Editing a nanobody against a DUF4258 domain protein

The target is a DUF4258 domain-containing protein from the Terrabacteria group, and the sequence used may be just one domain of it. The site lay mostly on strands rich in aromatic side chains, with a helix and some loops alongside. Every structure and binding outcome here was computed rather than measured.

Target sequence: MQFRYSRHSLERQVLRELPPGMAEVVFSQADNHYYDSLTRALVAVKRMLFQGVERDVALTYLWNVEQEIICITIHPLKDGQKERRVQNERWTPYESESAL

Starting nanobody: EVQLVESGGGLVQTGGSLRLSCTASGSISSFILMGWYRQVPGTQYELVAGIFRGGNSFYEDSVKGRFTISRDNAKNTLYLQMNSLKPEDTGMYYCAGLNVKSISSSWGQGTQVTVSS

Structure prediction before any mutation:
Amino acid sequence: MQFRYSRHSLERQVLRELPPGMAEVVFSQADNHYYDSLTRALVAVKRMLFQGVERDVALTYLWNVEQEIICITIHPLKDGQKERRVQNERWTPYESESAL
Amino acid sequence: EVQLVESGGGLVQTGGSLRLSCTASGSISSFILMGWYRQVPGTQYELVAGIFRGGNSFYEDSVKGRFTISRDNAKNTLYLQMNSLKPEDTGMYYCAGLNVKSISSSWGQGTQVTVSS
Repeated sequence: MQFRYSRHSLERQVLRELPPGMAEVVFSQADNHYYDSLTRALVAVKRMLFQGVERDVALTYLWNVEQEIICITIHPLKDGQKERRVQNERWTPYESESAL
Repeated sequence: EVQLVESGGGLVQTGGSLRLSCTASGSISSFILMGWYRQVPGTQYELVAGIFRGGNSFYEDSVKGRFTISRDNAKNTLYLQMNSLKPEDTGMYYCAGLNVKSISSSWGQGTQVTVSS
């Protein structure tokens, strides 16, 4: 399995300032994974330090028959953003987001 | 590596049904996500339906209400029930499983589905 970055993700300033391997960390150590019905892509989210602040960091990805993980975007979420996307059914979570 | 083998494809008329099966050489409970992809030659692969290990499933809009994904962990098998088939559903269907902790995936060789007018 290899990580590959789309051209769009390589043009983003956020990705170029990320520590090496952050996308793999978010992917493999995510707190949860989601399907995004709007983009038709998968999303991994991990609570972690981003530019000195603890944020939910989201990796939007696909995988393909060549066994590559294609990173489309990686960026921090705004407070409450993942919860709203699950509530409005845009995101389908791997584990249900419970009140607990 | 867990190997995946698809079966159940074939030729059907518009409005017909098919049930695809994907049998694994080992436990499918290790995959956080399993799904079905399809491709018409010369086009990109399209995620048709997926199911997370926790049971939540999702579908591409064009198949909602017609296709049902399910899994049987005891038989290490993933299913795709395809009803009300249309010529646009024609393609090679691949079963896939993703293990995010080991950063690995498994893909089958594909099974052809052809829907005639």

Numbering runs sequentially along each chain, without an antibody scheme. Each variant was built on and compared with the working design, meaning the best one up to that point.

1. F58I on the binder: predicted binding went down against the starting design. Phe58, in CDR2, had packed against the target's Tyr35 and Thr92. Isoleucine kept the hydrophobic character but replaced a flat ring with a short, branched chain, and the complex could not be modelled reliably.

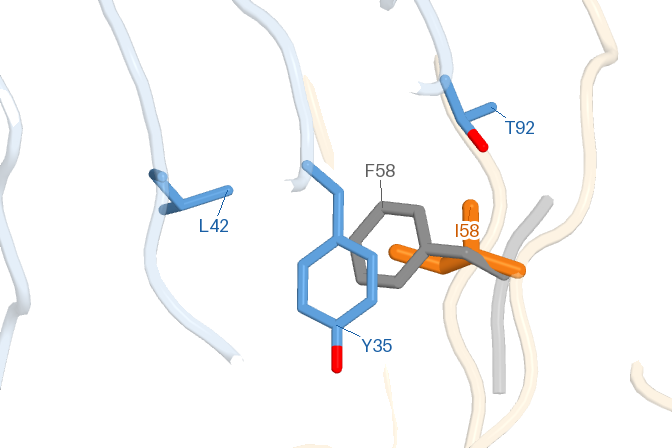
F58I beside the target's Tyr35, Leu42 and Thr92, with the old side chain gray, the new one orange and target residues blue. Here and below, any dashes link polar atoms that lie close in one sampled model; some don't hold up in repeat predictions, and the text doesn't count them.

2. F58M was evaluated next, and the computed call was strongly unfavorable. Methionine is longer and more flexible than isoleucine, yet it gave no trustworthy pose either. Reach alone apparently could not replace the ring against the target's Tyr35 and Thr92.

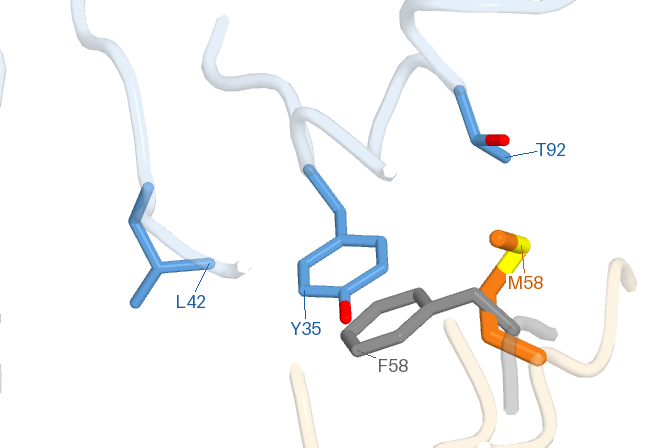
F58M with the target's Tyr35, Leu42 and Thr92.

3. The F58Y variant showed greatly reduced predicted binding. Tyrosine kept the ring and added only a hydroxyl, but the binder's placement became uncertain. The spot by the target's Tyr35 and Thr92 may have had no room or hydrogen-bond partner for that group.

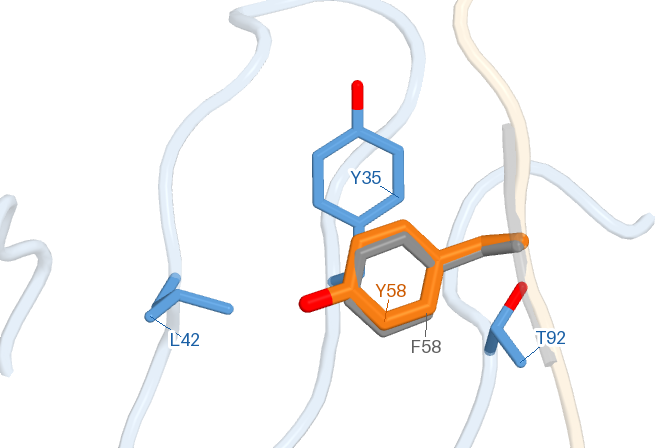
F58Y near Tyr35, Leu42 and Thr92 of the target.

4. Incorporating L98Y was predicted to reduce affinity sharply. Leu98, in CDR3, had rested against the target's Phe27 and Trp63. No dependable pose emerged with tyrosine, plausibly because a long, rigid side chain was too much to fit beside those rings.

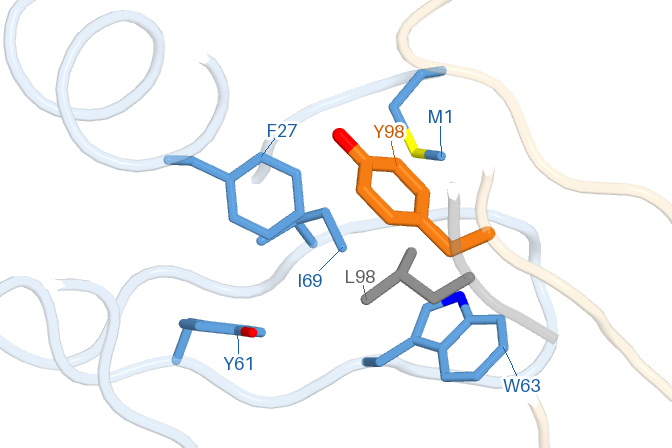
L98Y among the target's Met1, Phe27, Tyr61, Trp63 and Ile69.

5. The A96W variant, modelled with the target, was seemingly a much weaker binder. The small methyl of CDR3's Ala96 had touched the target's Trp63. Tryptophan probably overfilled that space, though the model was too uncertain to show a specific clash.

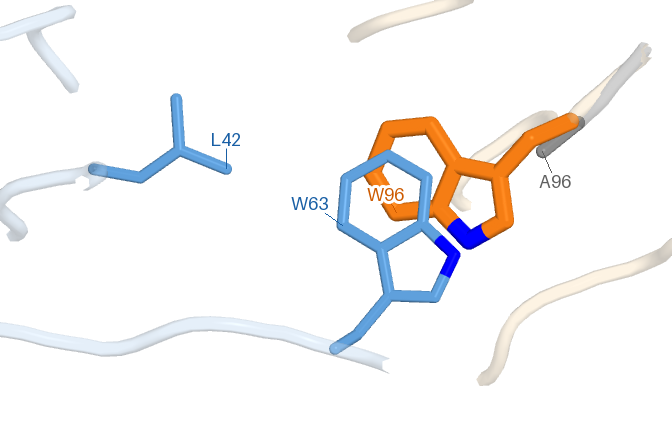
A96W laid onto the earlier design's pose, with the target's Leu42 and Trp63.

6. With N56T installed, the binder was expected to be inferior. Asn56, in CDR2, had hydrogen-bonded to the backbone of the target's Pro93. Threonine is also polar, but its shorter reach may have put that bond out of range. No reliable pose was available to check this.

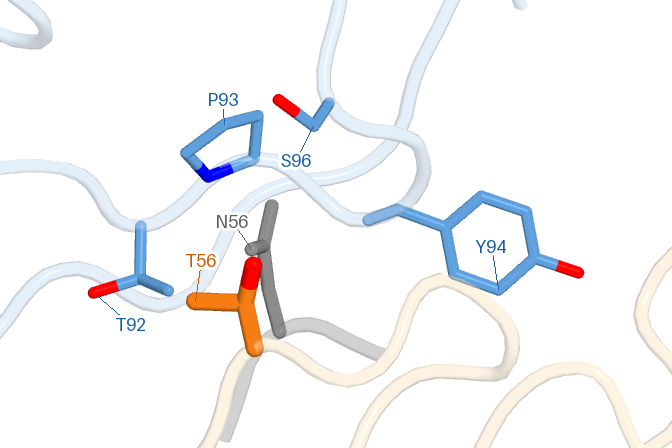
N56T beside the target's Thr92, Pro93, Tyr94 and Ser96.

7. G97D on the binder: predicted binding fell steeply. Gly97, in CDR3, had only grazed the target's Trp63, so lost contacts hardly explain the drop, and the variant had no convincing pose. Adding a charged side chain where there had been none may have disturbed the binder's own structure.

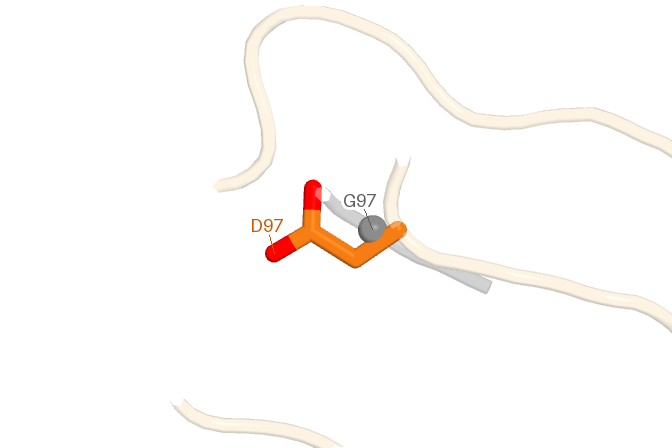
G97D, with no target residue close enough to be drawn.

8. For S105T, the computed call was neutral. Ser105, in CDR3, had packed against the target's Trp63. Threonine kept that contact and hydrogen-bonded to the same residue, while the binder's Tyr37 gained a bond to its backbone. These additions brought no clear advantage, and the starting sequence remained the working design.

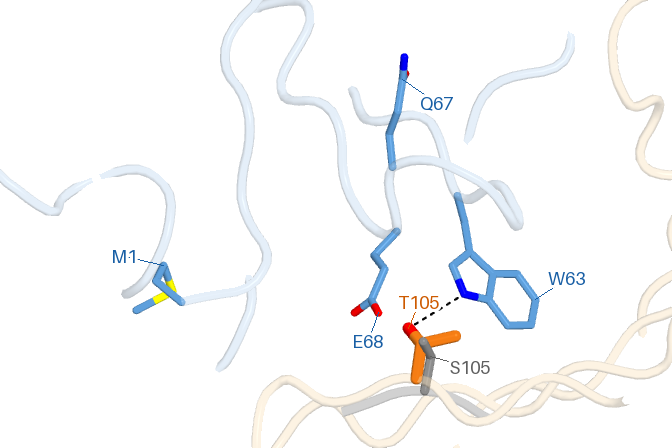
S105T with the target's Met1, Trp63, Gln67 and Glu68.

9. The V100L variant showed reduced predicted binding. Both valine and leucine at this CDR3 position packed against the target's Phe27 and His33. Elsewhere, however, the binder's Phe58 lost the target's Thr92, and its Ile103 lost the target's Ser28. The larger side chain may have nudged the binder out of its close fit.

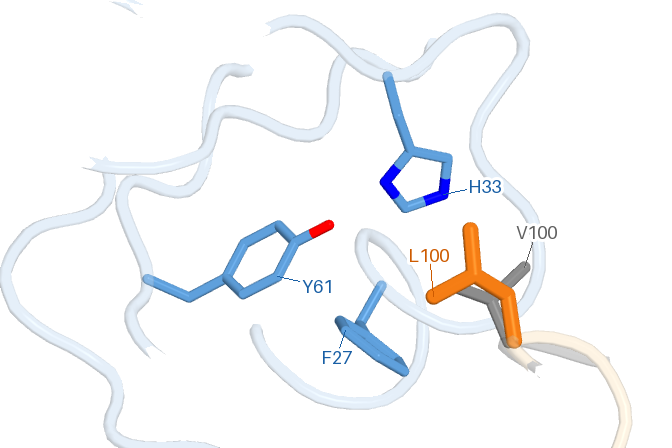
V100L next to the target's Phe27, His33 and Tyr61.

10. Incorporating F58L was predicted to cut affinity heavily. Leucine branches at the same carbon as phenylalanine but lacks its broad face, and the docking was again uncertain. This supported the idea that the target's Tyr35 and Thr92 suited a flat ring.

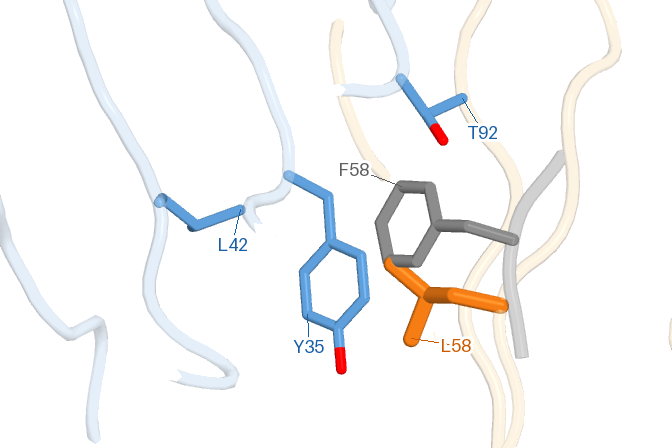
F58L alongside the target's Tyr35, Leu42 and Thr92.

11. Modelled in complex, F58P was seemingly a weaker binder. Proline removed the ring that had met the target's Tyr35 and Thr92, and it also restricts the backbone. Without a credible pose, those effects could not be separated.

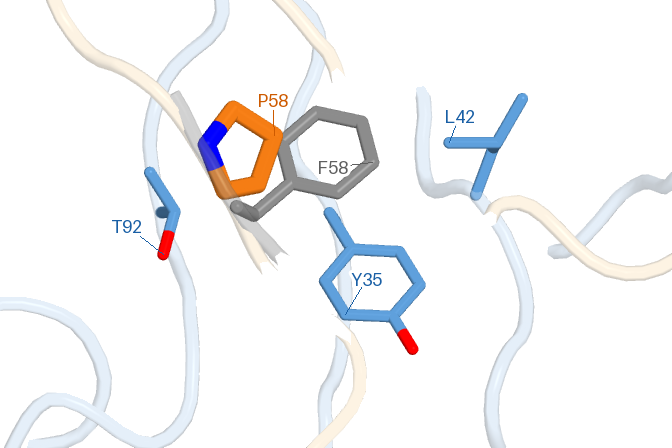
F58P shown with the target's Tyr35, Leu42 and Thr92.

12. With S57D installed, the binder was predicted to be superior, and it became the working design. Serine and aspartate at this CDR2 position both only brushed the target's Thr92. The binder's framework Trp107 gained packing against the target's Gln67, far from the edit. The contacts do not really explain the improvement.

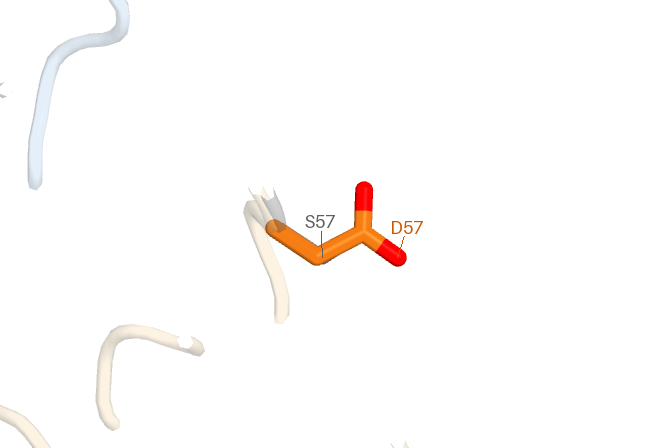
S57D, with no target residue near enough to appear.

13. I32F on the binder: predicted binding went up, and the edit was carried forward with S57D. Like isoleucine, phenylalanine at this CDR1 position packed against the target's His33 and Tyr94, and its flat face presumably suited those rings better. The binder's Glu60 also gained packing against the target's Arg40. The gain came even though the binder's Val100, Ile103 and Trp107 lost touch with the target's His33, Ser28 and Gln67, respectively.

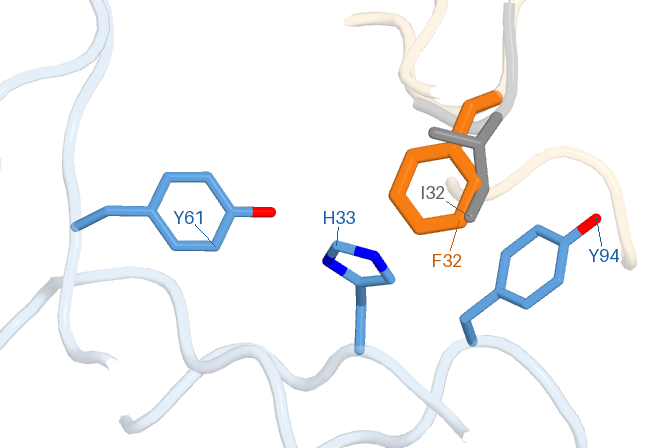
I32F with the target's His33, Tyr61 and Tyr94.

14. S104D was evaluated, and the computed call was unfavorable. Position 104, in CDR3, made only glancing contact with the target's Met1 before and after, so the contacts leave the decline unexplained. A peripheral aspartate had helped at position 57, but the benefit did not transfer here.

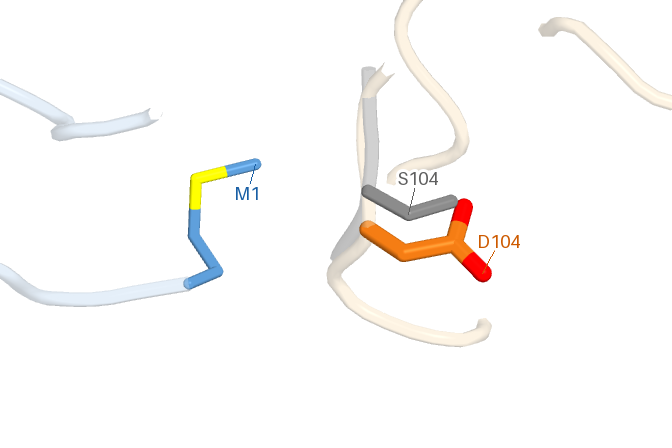
S104D near the target's Met1.

15. The F58Y variant, now built on S57D and I32F, again showed greatly reduced predicted binding. This time there was a pose to inspect. Tyrosine still packed against the target's Tyr35 but lost Thr92, consistent with the hydroxyl displacing the ring. Renewed contact between the binder's Trp107 and the target's Gln67 did not compensate.

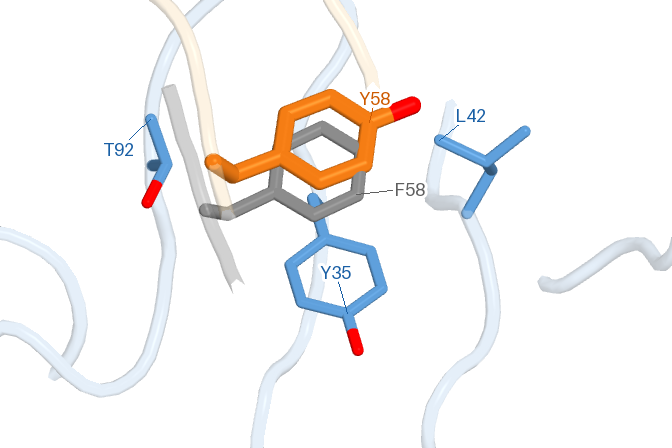
F58Y with the target's Tyr35, Leu42 and Thr92.

16. Incorporating L33M was predicted to boost affinity, and it joined S57D and I32F in the working design. Leu33, in CDR1, had packed against the target's Leu42 and Trp63, whereas methionine kept only Leu42. Meanwhile the binder's Asn56 gained a hydrogen bond to the target's Ser96, and its Val100 picked up the target's His33 and Trp63. The unbranched, flexible chain may have let the surrounding loops settle more closely.

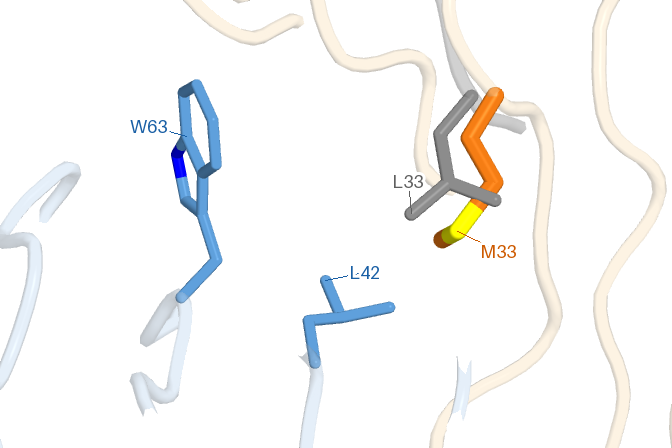
L33M with the target's Leu42 and Trp63.

17. The modelled R53K variant was seemingly no different as a binder, and it was not kept. Arg53, in CDR2, had both packed against and hydrogen-bonded to the target's Tyr94. Lysine retained only the packing, suggesting that the bond was dispensable. Elsewhere, the binder's Phe52 and Ile103 gained the target's Tyr35 and Ile69, respectively, while its Trp107 lost the target's Asn64.

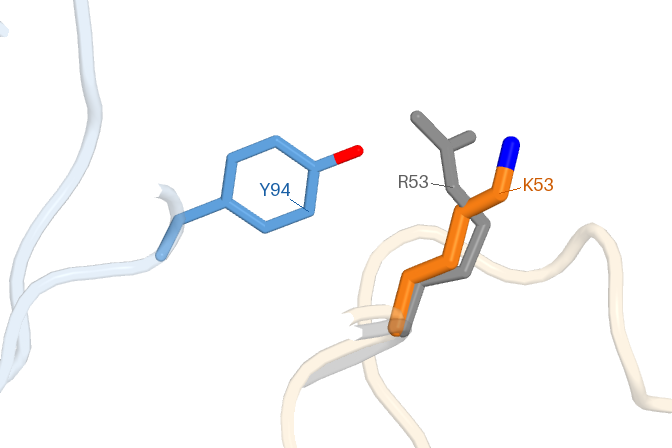
R53K beside the target's Tyr94.

18. With F52L installed, the binder was expected to be far inferior. Phe52, in CDR2, had nestled among the target's Tyr34, Leu42, Thr92, Pro93 and Tyr94. The smaller leucine probably could not span that surface, and the complex no longer modelled with any certainty.

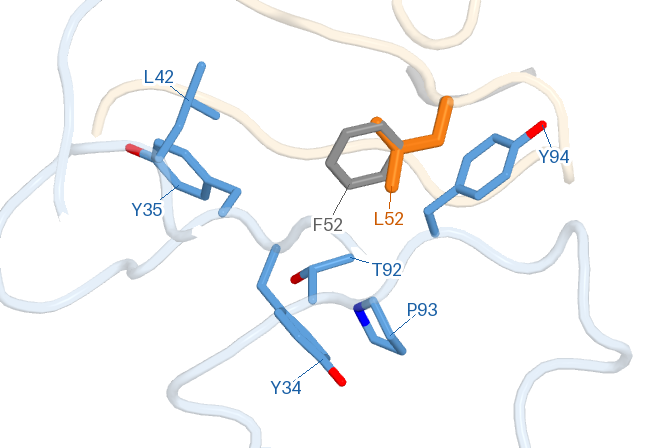
F52L among the target's Tyr34, Tyr35, Leu42, Thr92, Pro93 and Tyr94.

19. L98N on the binder: predicted binding stayed flat, so leucine was retained. By now Leu98 packed only against the target's Trp63, and asparagine did the same, although the binder's Ser105 lost its hydrogen bond and packing with that residue. Together with L98Y, tried on an earlier design, this suggested that size mattered more here than hydrophobicity.

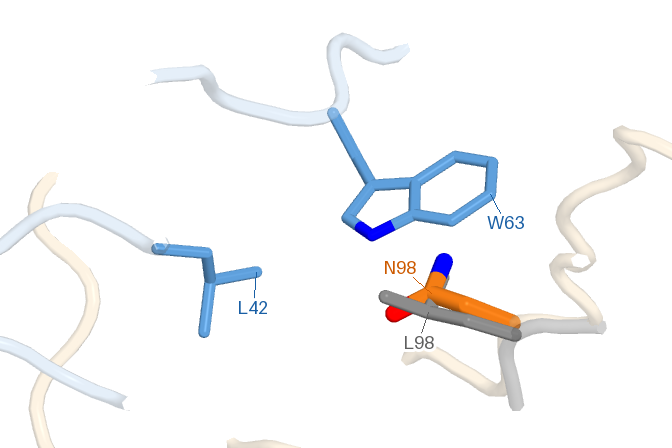
L98N near the target's Leu42 and Trp63.

The best design overall carried I32F, L33M and S57D. It was predicted to bind far better than the start, and its interface was modelled with confidence.

Final nanobody: EVQLVESGGGLVQTGGSLRLSCTASGSISSFFMMGWYRQVPGTQYELVAGIFRGGNDFYEDSVKGRFTISRDNAKNTLYLQMNSLKPEDTGMYYCAGLNVKSISSSWGQGTQVTVSS

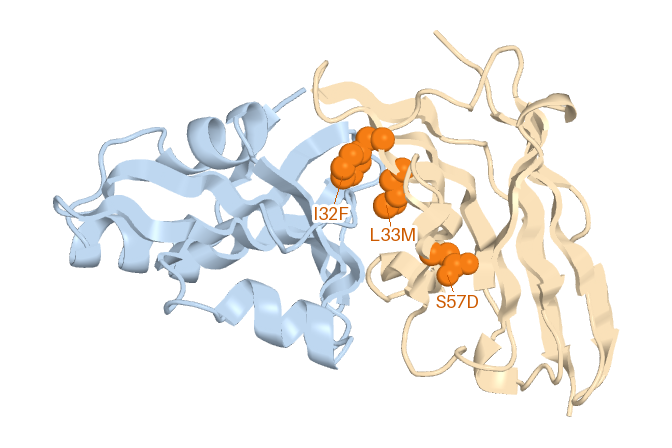
The whole final complex, with the target pale blue, the binder pale orange and side chains that differ from the start as orange spheres.

The predictions favored phenylalanine at three binder positions: 58 against the target's Tyr35 and Thr92, 52 against the surface around Tyr34 and Pro93, and 32 against His33 and Tyr94. They also favored flexible methionine at 33 against the target's Leu42, asparagine at 56 to bond with the Pro93 backbone and Ser96, and, for unclear reasons, aspartate at 57. Either arginine or lysine served at 53. The binder's Glu60 salt bridge to the target's Arg40 and its framework packing through Tyr45, Leu47 and Trp107 were present at both start and finish, but those positions were never edited.

Around the target's Phe27 and Trp63, the predictions favored compact CDR3 residues: alanine at 96, glycine at 97, leucine or asparagine at 98, valine at 100, and serine or threonine at 105. They argued against added bulk at 96, 98 or 100, aspartate at 97 or 104, leucine at 52, and every replacement tried for Phe58, even tyrosine.